The starting design is an 89-residue minibinder directed against a cupin type-1 domain-containing protein.

Target sequence: MAIIILKPGGIRQPHWHPFAWEMNFVVSGKAEWSVVGTSGQHDSFIAKAGDLVFVPRGYFHYFANADKYEDLKVLIVFNSGLAVSADDIGIVASLNGIPTDILAASFNMPKAYFDKLPRNLTQTSIILRNGAKP

Starting binder sequence: GSFQVFVFVINVNGISGNQERVVKIVALILALLFKYIDDGEMSEEFFELIAELVSEVIREASERPDMDDEELVEFIVRKVEQFLPRYFQ

The binder's N-terminal loop and strand lie along target Val35, Phe45, Asp51, Phe54 and Tyr59. Its first helix covers a largely hydrophobic strand surface that includes target Met23, Phe25, Val27, Leu75 and Val77, while Phe47 of its second helix meets target Met23, Leu52 and Phe54. All structures and effects on binding described here are computed, not measured.

## Candidate 1: Phe34→Tyr

Binder Phe34, in the first helix, rests against target Phe78 and Asn79. With tyrosine, predicted binding is about the same, and the starting design stays. The ring keeps target Asn79 and trades Phe78 for Trp21, with no apparent benefit from its hydroxyl.

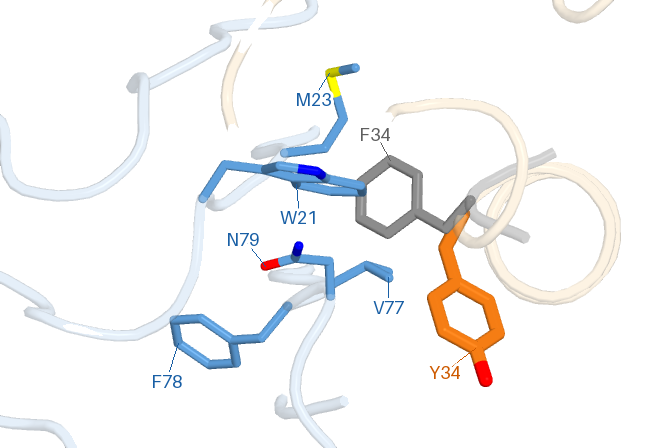
Phe34→Tyr near target Trp21, Phe78 and Asn79, with the old side chain gray, the new one orange and target residues blue. Dashes in these pictures mark polar contacts in a single prediction; the description keeps to bonds found in a majority of the models.

## Candidate 2: Val22→Leu

In the same helix, binder Val22 touches target Phe25. Leucine makes a better predicted binder and is carried forward. Its partner is still Phe25, which the longer hydrophobic side chain may cover more snugly. Elsewhere, binder Gln4 gains target Asp43 and binder Phe3 loses target Tyr59.

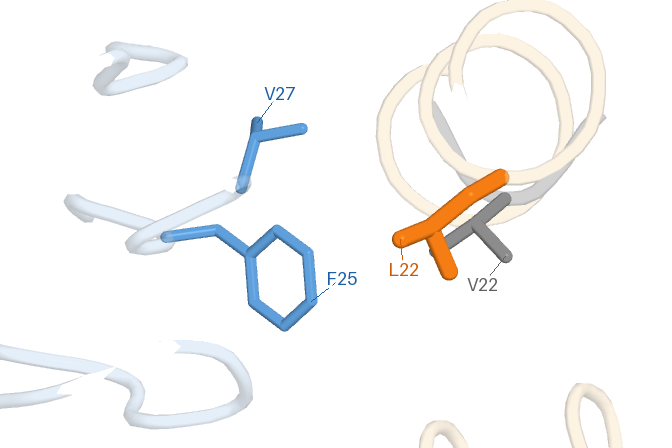
Val22→Leu beside target Phe25 and Val27.

## Candidate 3: Val26→Phe + Phe34→His

Binder Val26 sits against target Phe25 and Leu75, and Phe34 now spans target Trp21, Met23, Val77, Phe78 and Asn79. This candidate is a far poorer predicted binder. It has no reliable placement on the target, so crowding at 26 and lost hydrophobic surface at 34 are only possibilities.

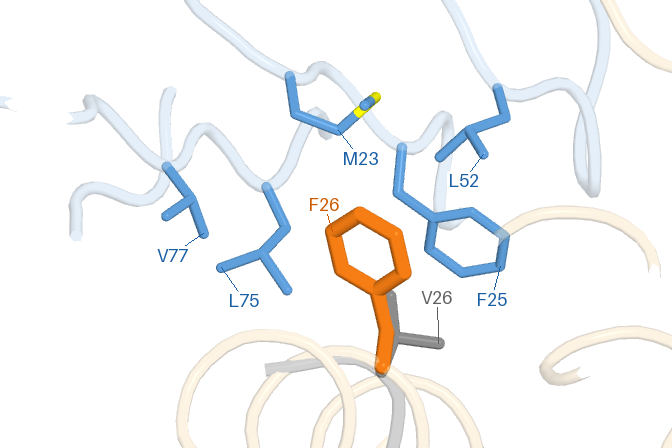
Val26→Phe among target Met23, Phe25, Leu52, Leu75 and Val77.

## Candidate 4: Phe8→Tyr + Val9→Asn

On the binder's strand, Phe8 grazes target Leu52 and Val9 lies against target Asp51. The pair yields a better predicted binder, and both mutations are kept. The binder shifts, Asn9 hydrogen-bonds to target Asp51, and the backbones of binder Tyr8 and Phe6 bond to those of target Leu52 and Phe54, respectively. Better strand pairing and a polar partner for the aspartate plausibly help, though neither mutation can be credited alone.

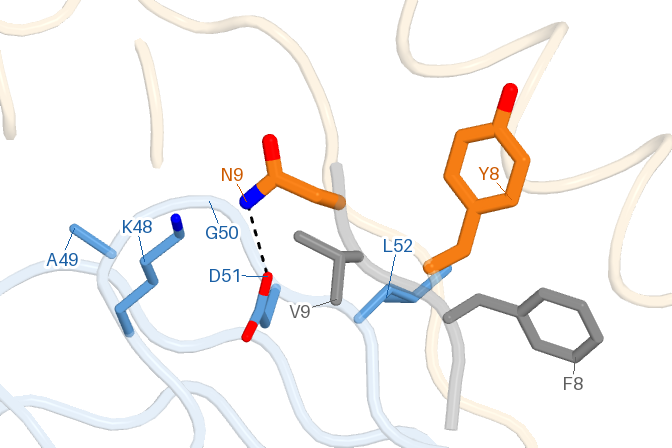
Phe8→Tyr + Val9→Asn along target Ala49, Gly50, Asp51 and Leu52.

## Candidate 5: Val7→Trp

Binder Val7, also on the strand, contacts target Phe45, Asp51 and Val53. A far poorer predicted binder results. Tryptophan has the same partners, but binder Val5 loses target Tyr59 and binder Phe34 loses target Trp21. The broad, rigid ring may disturb how the whole binder sits.

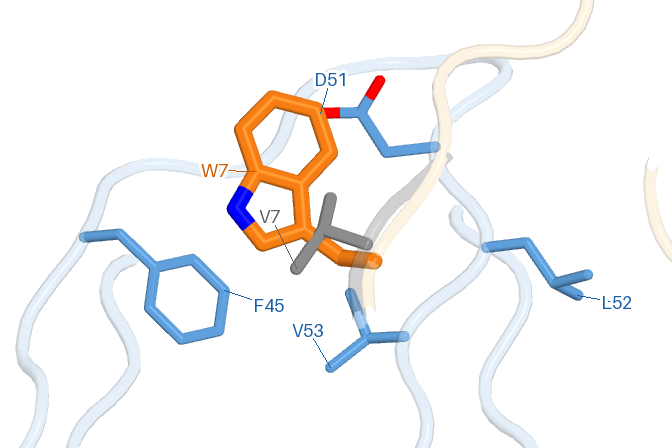
Val7→Trp beside target Phe45, Asp51 and Val53.

## Candidate 6: Val7→Lys

Lysine replaces the same valine, next to target Phe45, Asp51 and Val53. Predicted binding hardly changes, so valine stays. Lysine preserves those contacts and adds a salt bridge to Asp51. Its flexible chain probably fits where tryptophan struggles, while the cost of shedding water may offset the charge pairing.

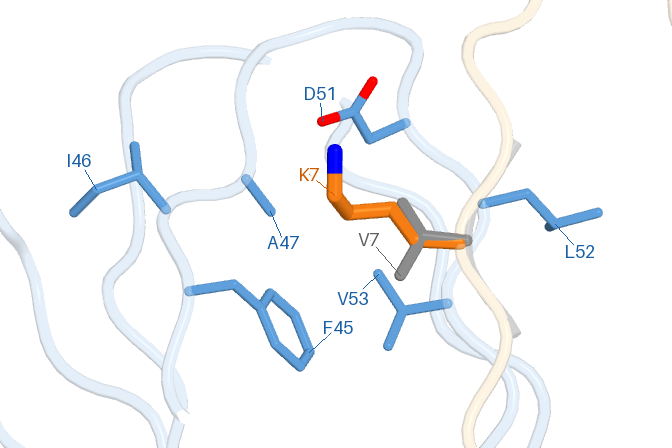
Val7→Lys near target Phe45, Asp51 and Val53.

## Candidate 7: Phe6→Gln + Leu30→Glu

Binder Phe6 meets target Phe54 through both side chain and backbone, and Leu30 touches target Met23 and Val77. Together the mutations give a poorer predicted binder. Gln6 retains only the backbone hydrogen bond, and Glu30 puts a charge against the leucine's hydrophobic partners. Either change could be responsible.

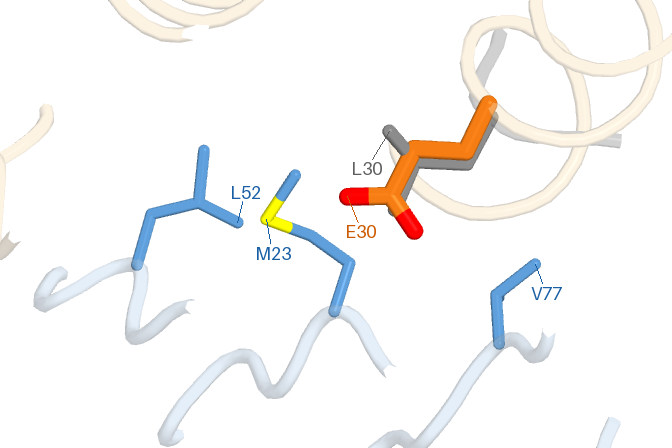
Leu30→Glu facing target Met23, Leu52 and Val77.

## Candidate 8: Met42→Ile

From a binder loop, Met42 reaches target Trp21 and Phe54. Isoleucine gives a comparable predicted binder and is not adopted. It touches both rings too, suggesting that either hydrophobic shape serves.

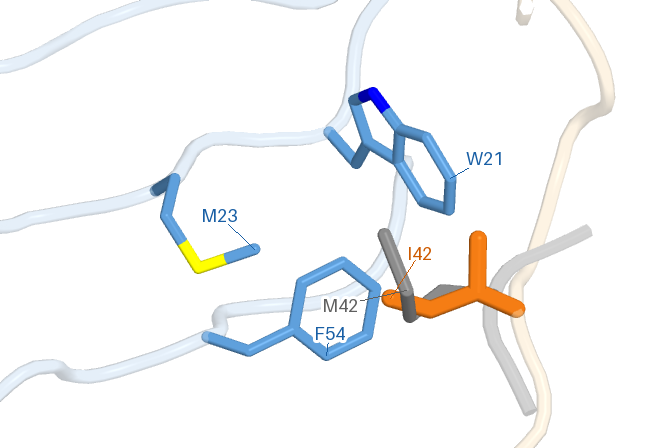
Met42→Ile near target Trp21, Met23 and Phe54.

## Candidate 9: Phe3→Tyr + Val7→Ala

Binder Phe3 nestles among target Val35, Gly37, Gln41, His42, Asp43 and Tyr59, while Val7 contacts target Phe45, Asp51 and Val53. The combination is a poorer predicted binder. Tyr3 hydrogen-bonds to the backbone of target Val35 and Asp43, but Ala7 keeps only target Phe45, and binder Phe34 and Met42 also lose contacts. Thinner packing may outweigh the new bonds, although the mutations are not tested separately.

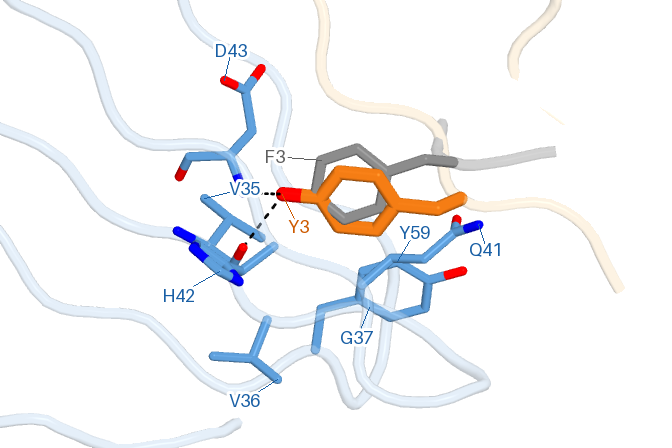
Phe3→Tyr among target Val35, Gly37, Gln41, His42, Asp43 and Tyr59.

## Candidate 10: Phe34→Ile

Binder Phe34 lies across target Trp21, Met23, Val77, Phe78 and Asn79. The isoleucine version ranks level with the best design so far as a predicted binder, and phenylalanine remains. Isoleucine holds target Trp21, Val77 and Asn79, so an aromatic ring seems dispensable here.

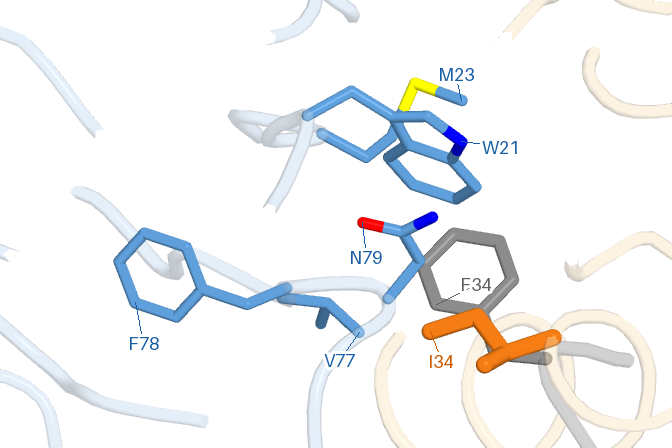
Phe34→Ile near target Trp21, Val77 and Asn79.

## Candidate 11: Gly1→Gln

Binder Gly1 has no consistent contact with the target. Glutamine leaves predicted binding essentially unchanged and is not kept. It makes a backbone hydrogen bond to target Gln41, which may be worth little at a mobile chain end.

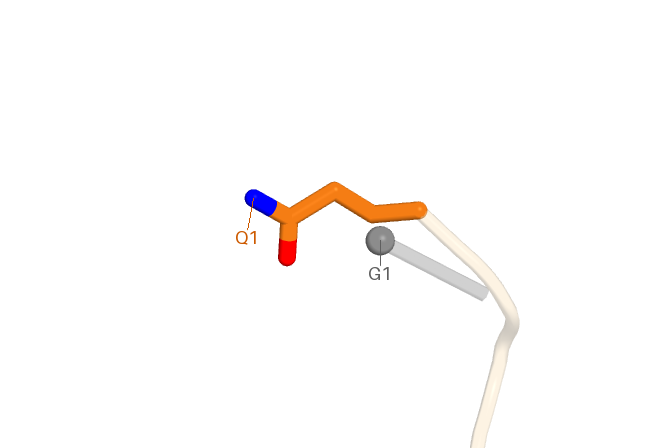
Gly1→Gln, with no target residue close enough to be drawn.

## Candidate 12: Asn9→Gln + Ile50→Leu

Binder Asn9 hydrogen-bonds to target Asp51, and Ile50, in the second helix, brushes target Met23. The outcome is a poorer predicted binder. Gln9 bonds to the backbone of target Ala49 instead, Leu50 stays marginal, and binder Phe34 loses target Met23. Glutamine may be too long to engage Asp51, but an effect of Leu50 cannot be excluded.

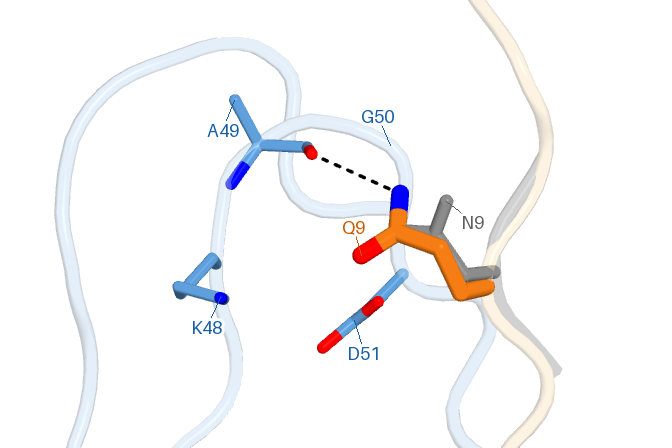
Asn9→Gln beside target Lys48, Ala49, Gly50 and Asp51.

## Candidate 13: Gln19→Tyr + Ala27→Gly

In the first helix, binder Gln19 touches target Val27, and Ala27 touches target Met1 and Leu75. The candidate is neither a better nor a poorer predicted binder, and is set aside. Tyr19 extends to target Ser28, while Gly27 only skims the alanine's partners. A gain and a loss may cancel, or both may be negligible.

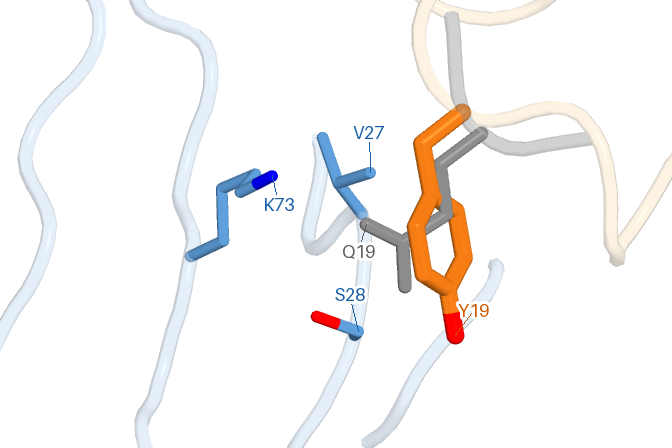
Gln19→Tyr near target Val27, Ser28 and Lys73.

## Candidate 14: Gln19→Trp

Binder Gln19, against target Val27, now changes alone. Tryptophan produces an equivalent predicted binder, so glutamine stays. The ring still meets only Val27, suggesting room for bulk but little to gain from it. A salt bridge also appears between binder Asp39 and target Arg57.

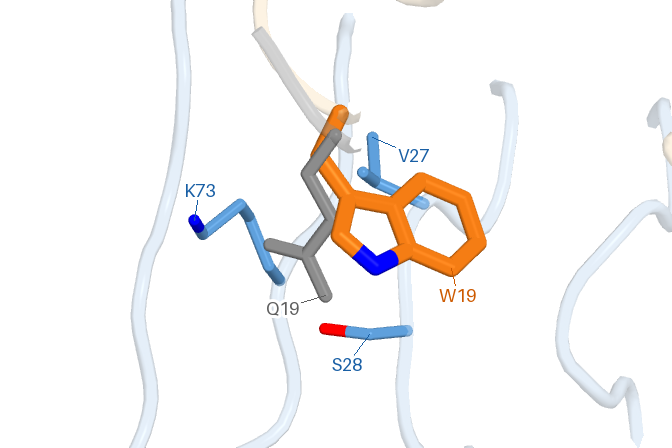
Gln19→Trp near target Val27, Ser28 and Lys73.

## Candidate 15: Gln4→Arg

Binder loop residue Gln4 has only glancing contact with target Phe54, Pro56 and Tyr59. Arginine makes this a better predicted binder and is retained. Arg4 merely brushes target Asp43, but binder Val5 leaves target Tyr59 to settle against Asp43 with a backbone hydrogen bond. The repositioned loop or general charge attraction may help; the arginine's own contacts do not explain the gain.

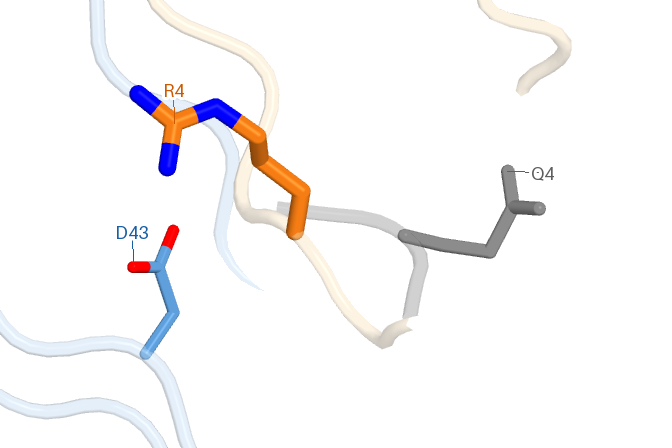
Gln4→Arg near target Asp43, with the old binder laid onto the new pose.

## Candidate 16: Phe34→Trp

Binder Phe34 contacts target Trp21, Met23, Val77, Phe78 and Asn79. With tryptophan, the design is a poorer predicted binder. The ring keeps target Trp21 and Asn79 and reaches Ser80, but gives up the rest, and binder Met42 loses target Trp21. Since tyrosine and isoleucine are tolerated, tryptophan is probably too large.

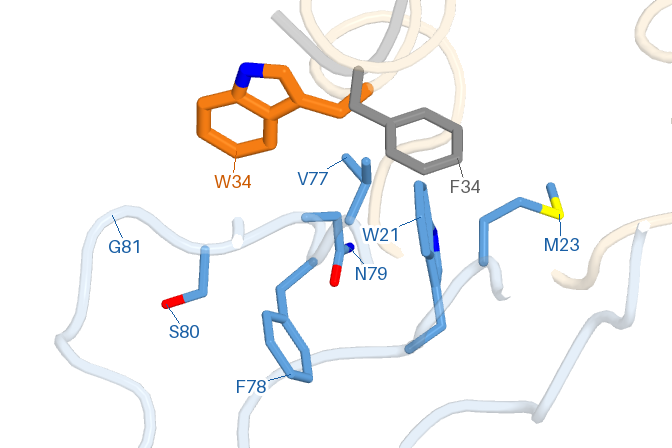
Phe34→Trp near target Trp21, Met23, Val77, Asn79 and Ser80.

## The resulting design

Candidate 15 is the best overall, carrying Gln4→Arg + Phe8→Tyr + Val9→Asn + Val22→Leu. It is a far better predicted binder than the starting design, with a confidently modelled interface.

Final binder sequence: GSFRVFVYNINVNGISGNQERLVKIVALILALLFKYIDDGEMSEEFFELIAELVSEVIREASERPDMDDEELVEFIVRKVEQFLPRYFQ

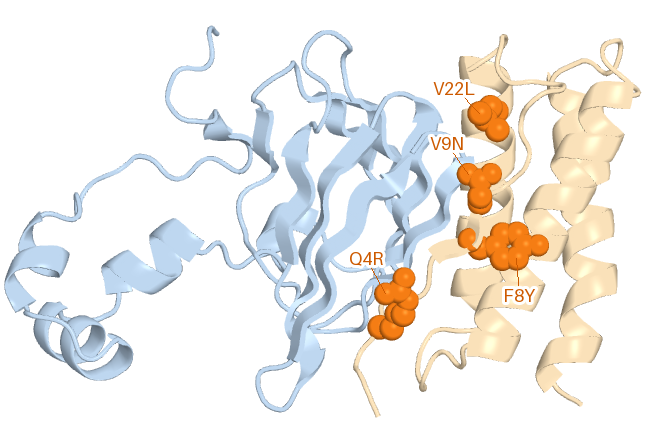
The final complex, with the target pale blue, the binder pale orange and side chains that differ from the start as orange spheres.

The predictions favor a binder that combines strand pairing with hydrophobic packing. The backbones of binder Phe6, Tyr8 and Ile10 pair with target Phe54, Leu52 and Gly50, respectively. Alongside, the favored pattern is phenylalanine at binder position 3, arginine at 4, valine or flexible lysine at 7, and a short polar asparagine at 9 facing target Asp51.

On the hydrophobic face, the predictions favor binder Leu22 against target Phe25, supported by Val26, Leu30 and Phe47, with medium-sized, largely nonpolar side chains at 34 and 42 near target Trp21. Binder positions 1 and 19 appear permissive.

Tryptophan at binder position 7 or 34 is disfavored. Evidence from paired mutations also cautions, less firmly, against polar replacements at 6 and 30, phenylalanine at 26, alanine at 7 and glutamine at 9. An added hydrogen bond or salt bridge does not by itself ensure better predicted binding.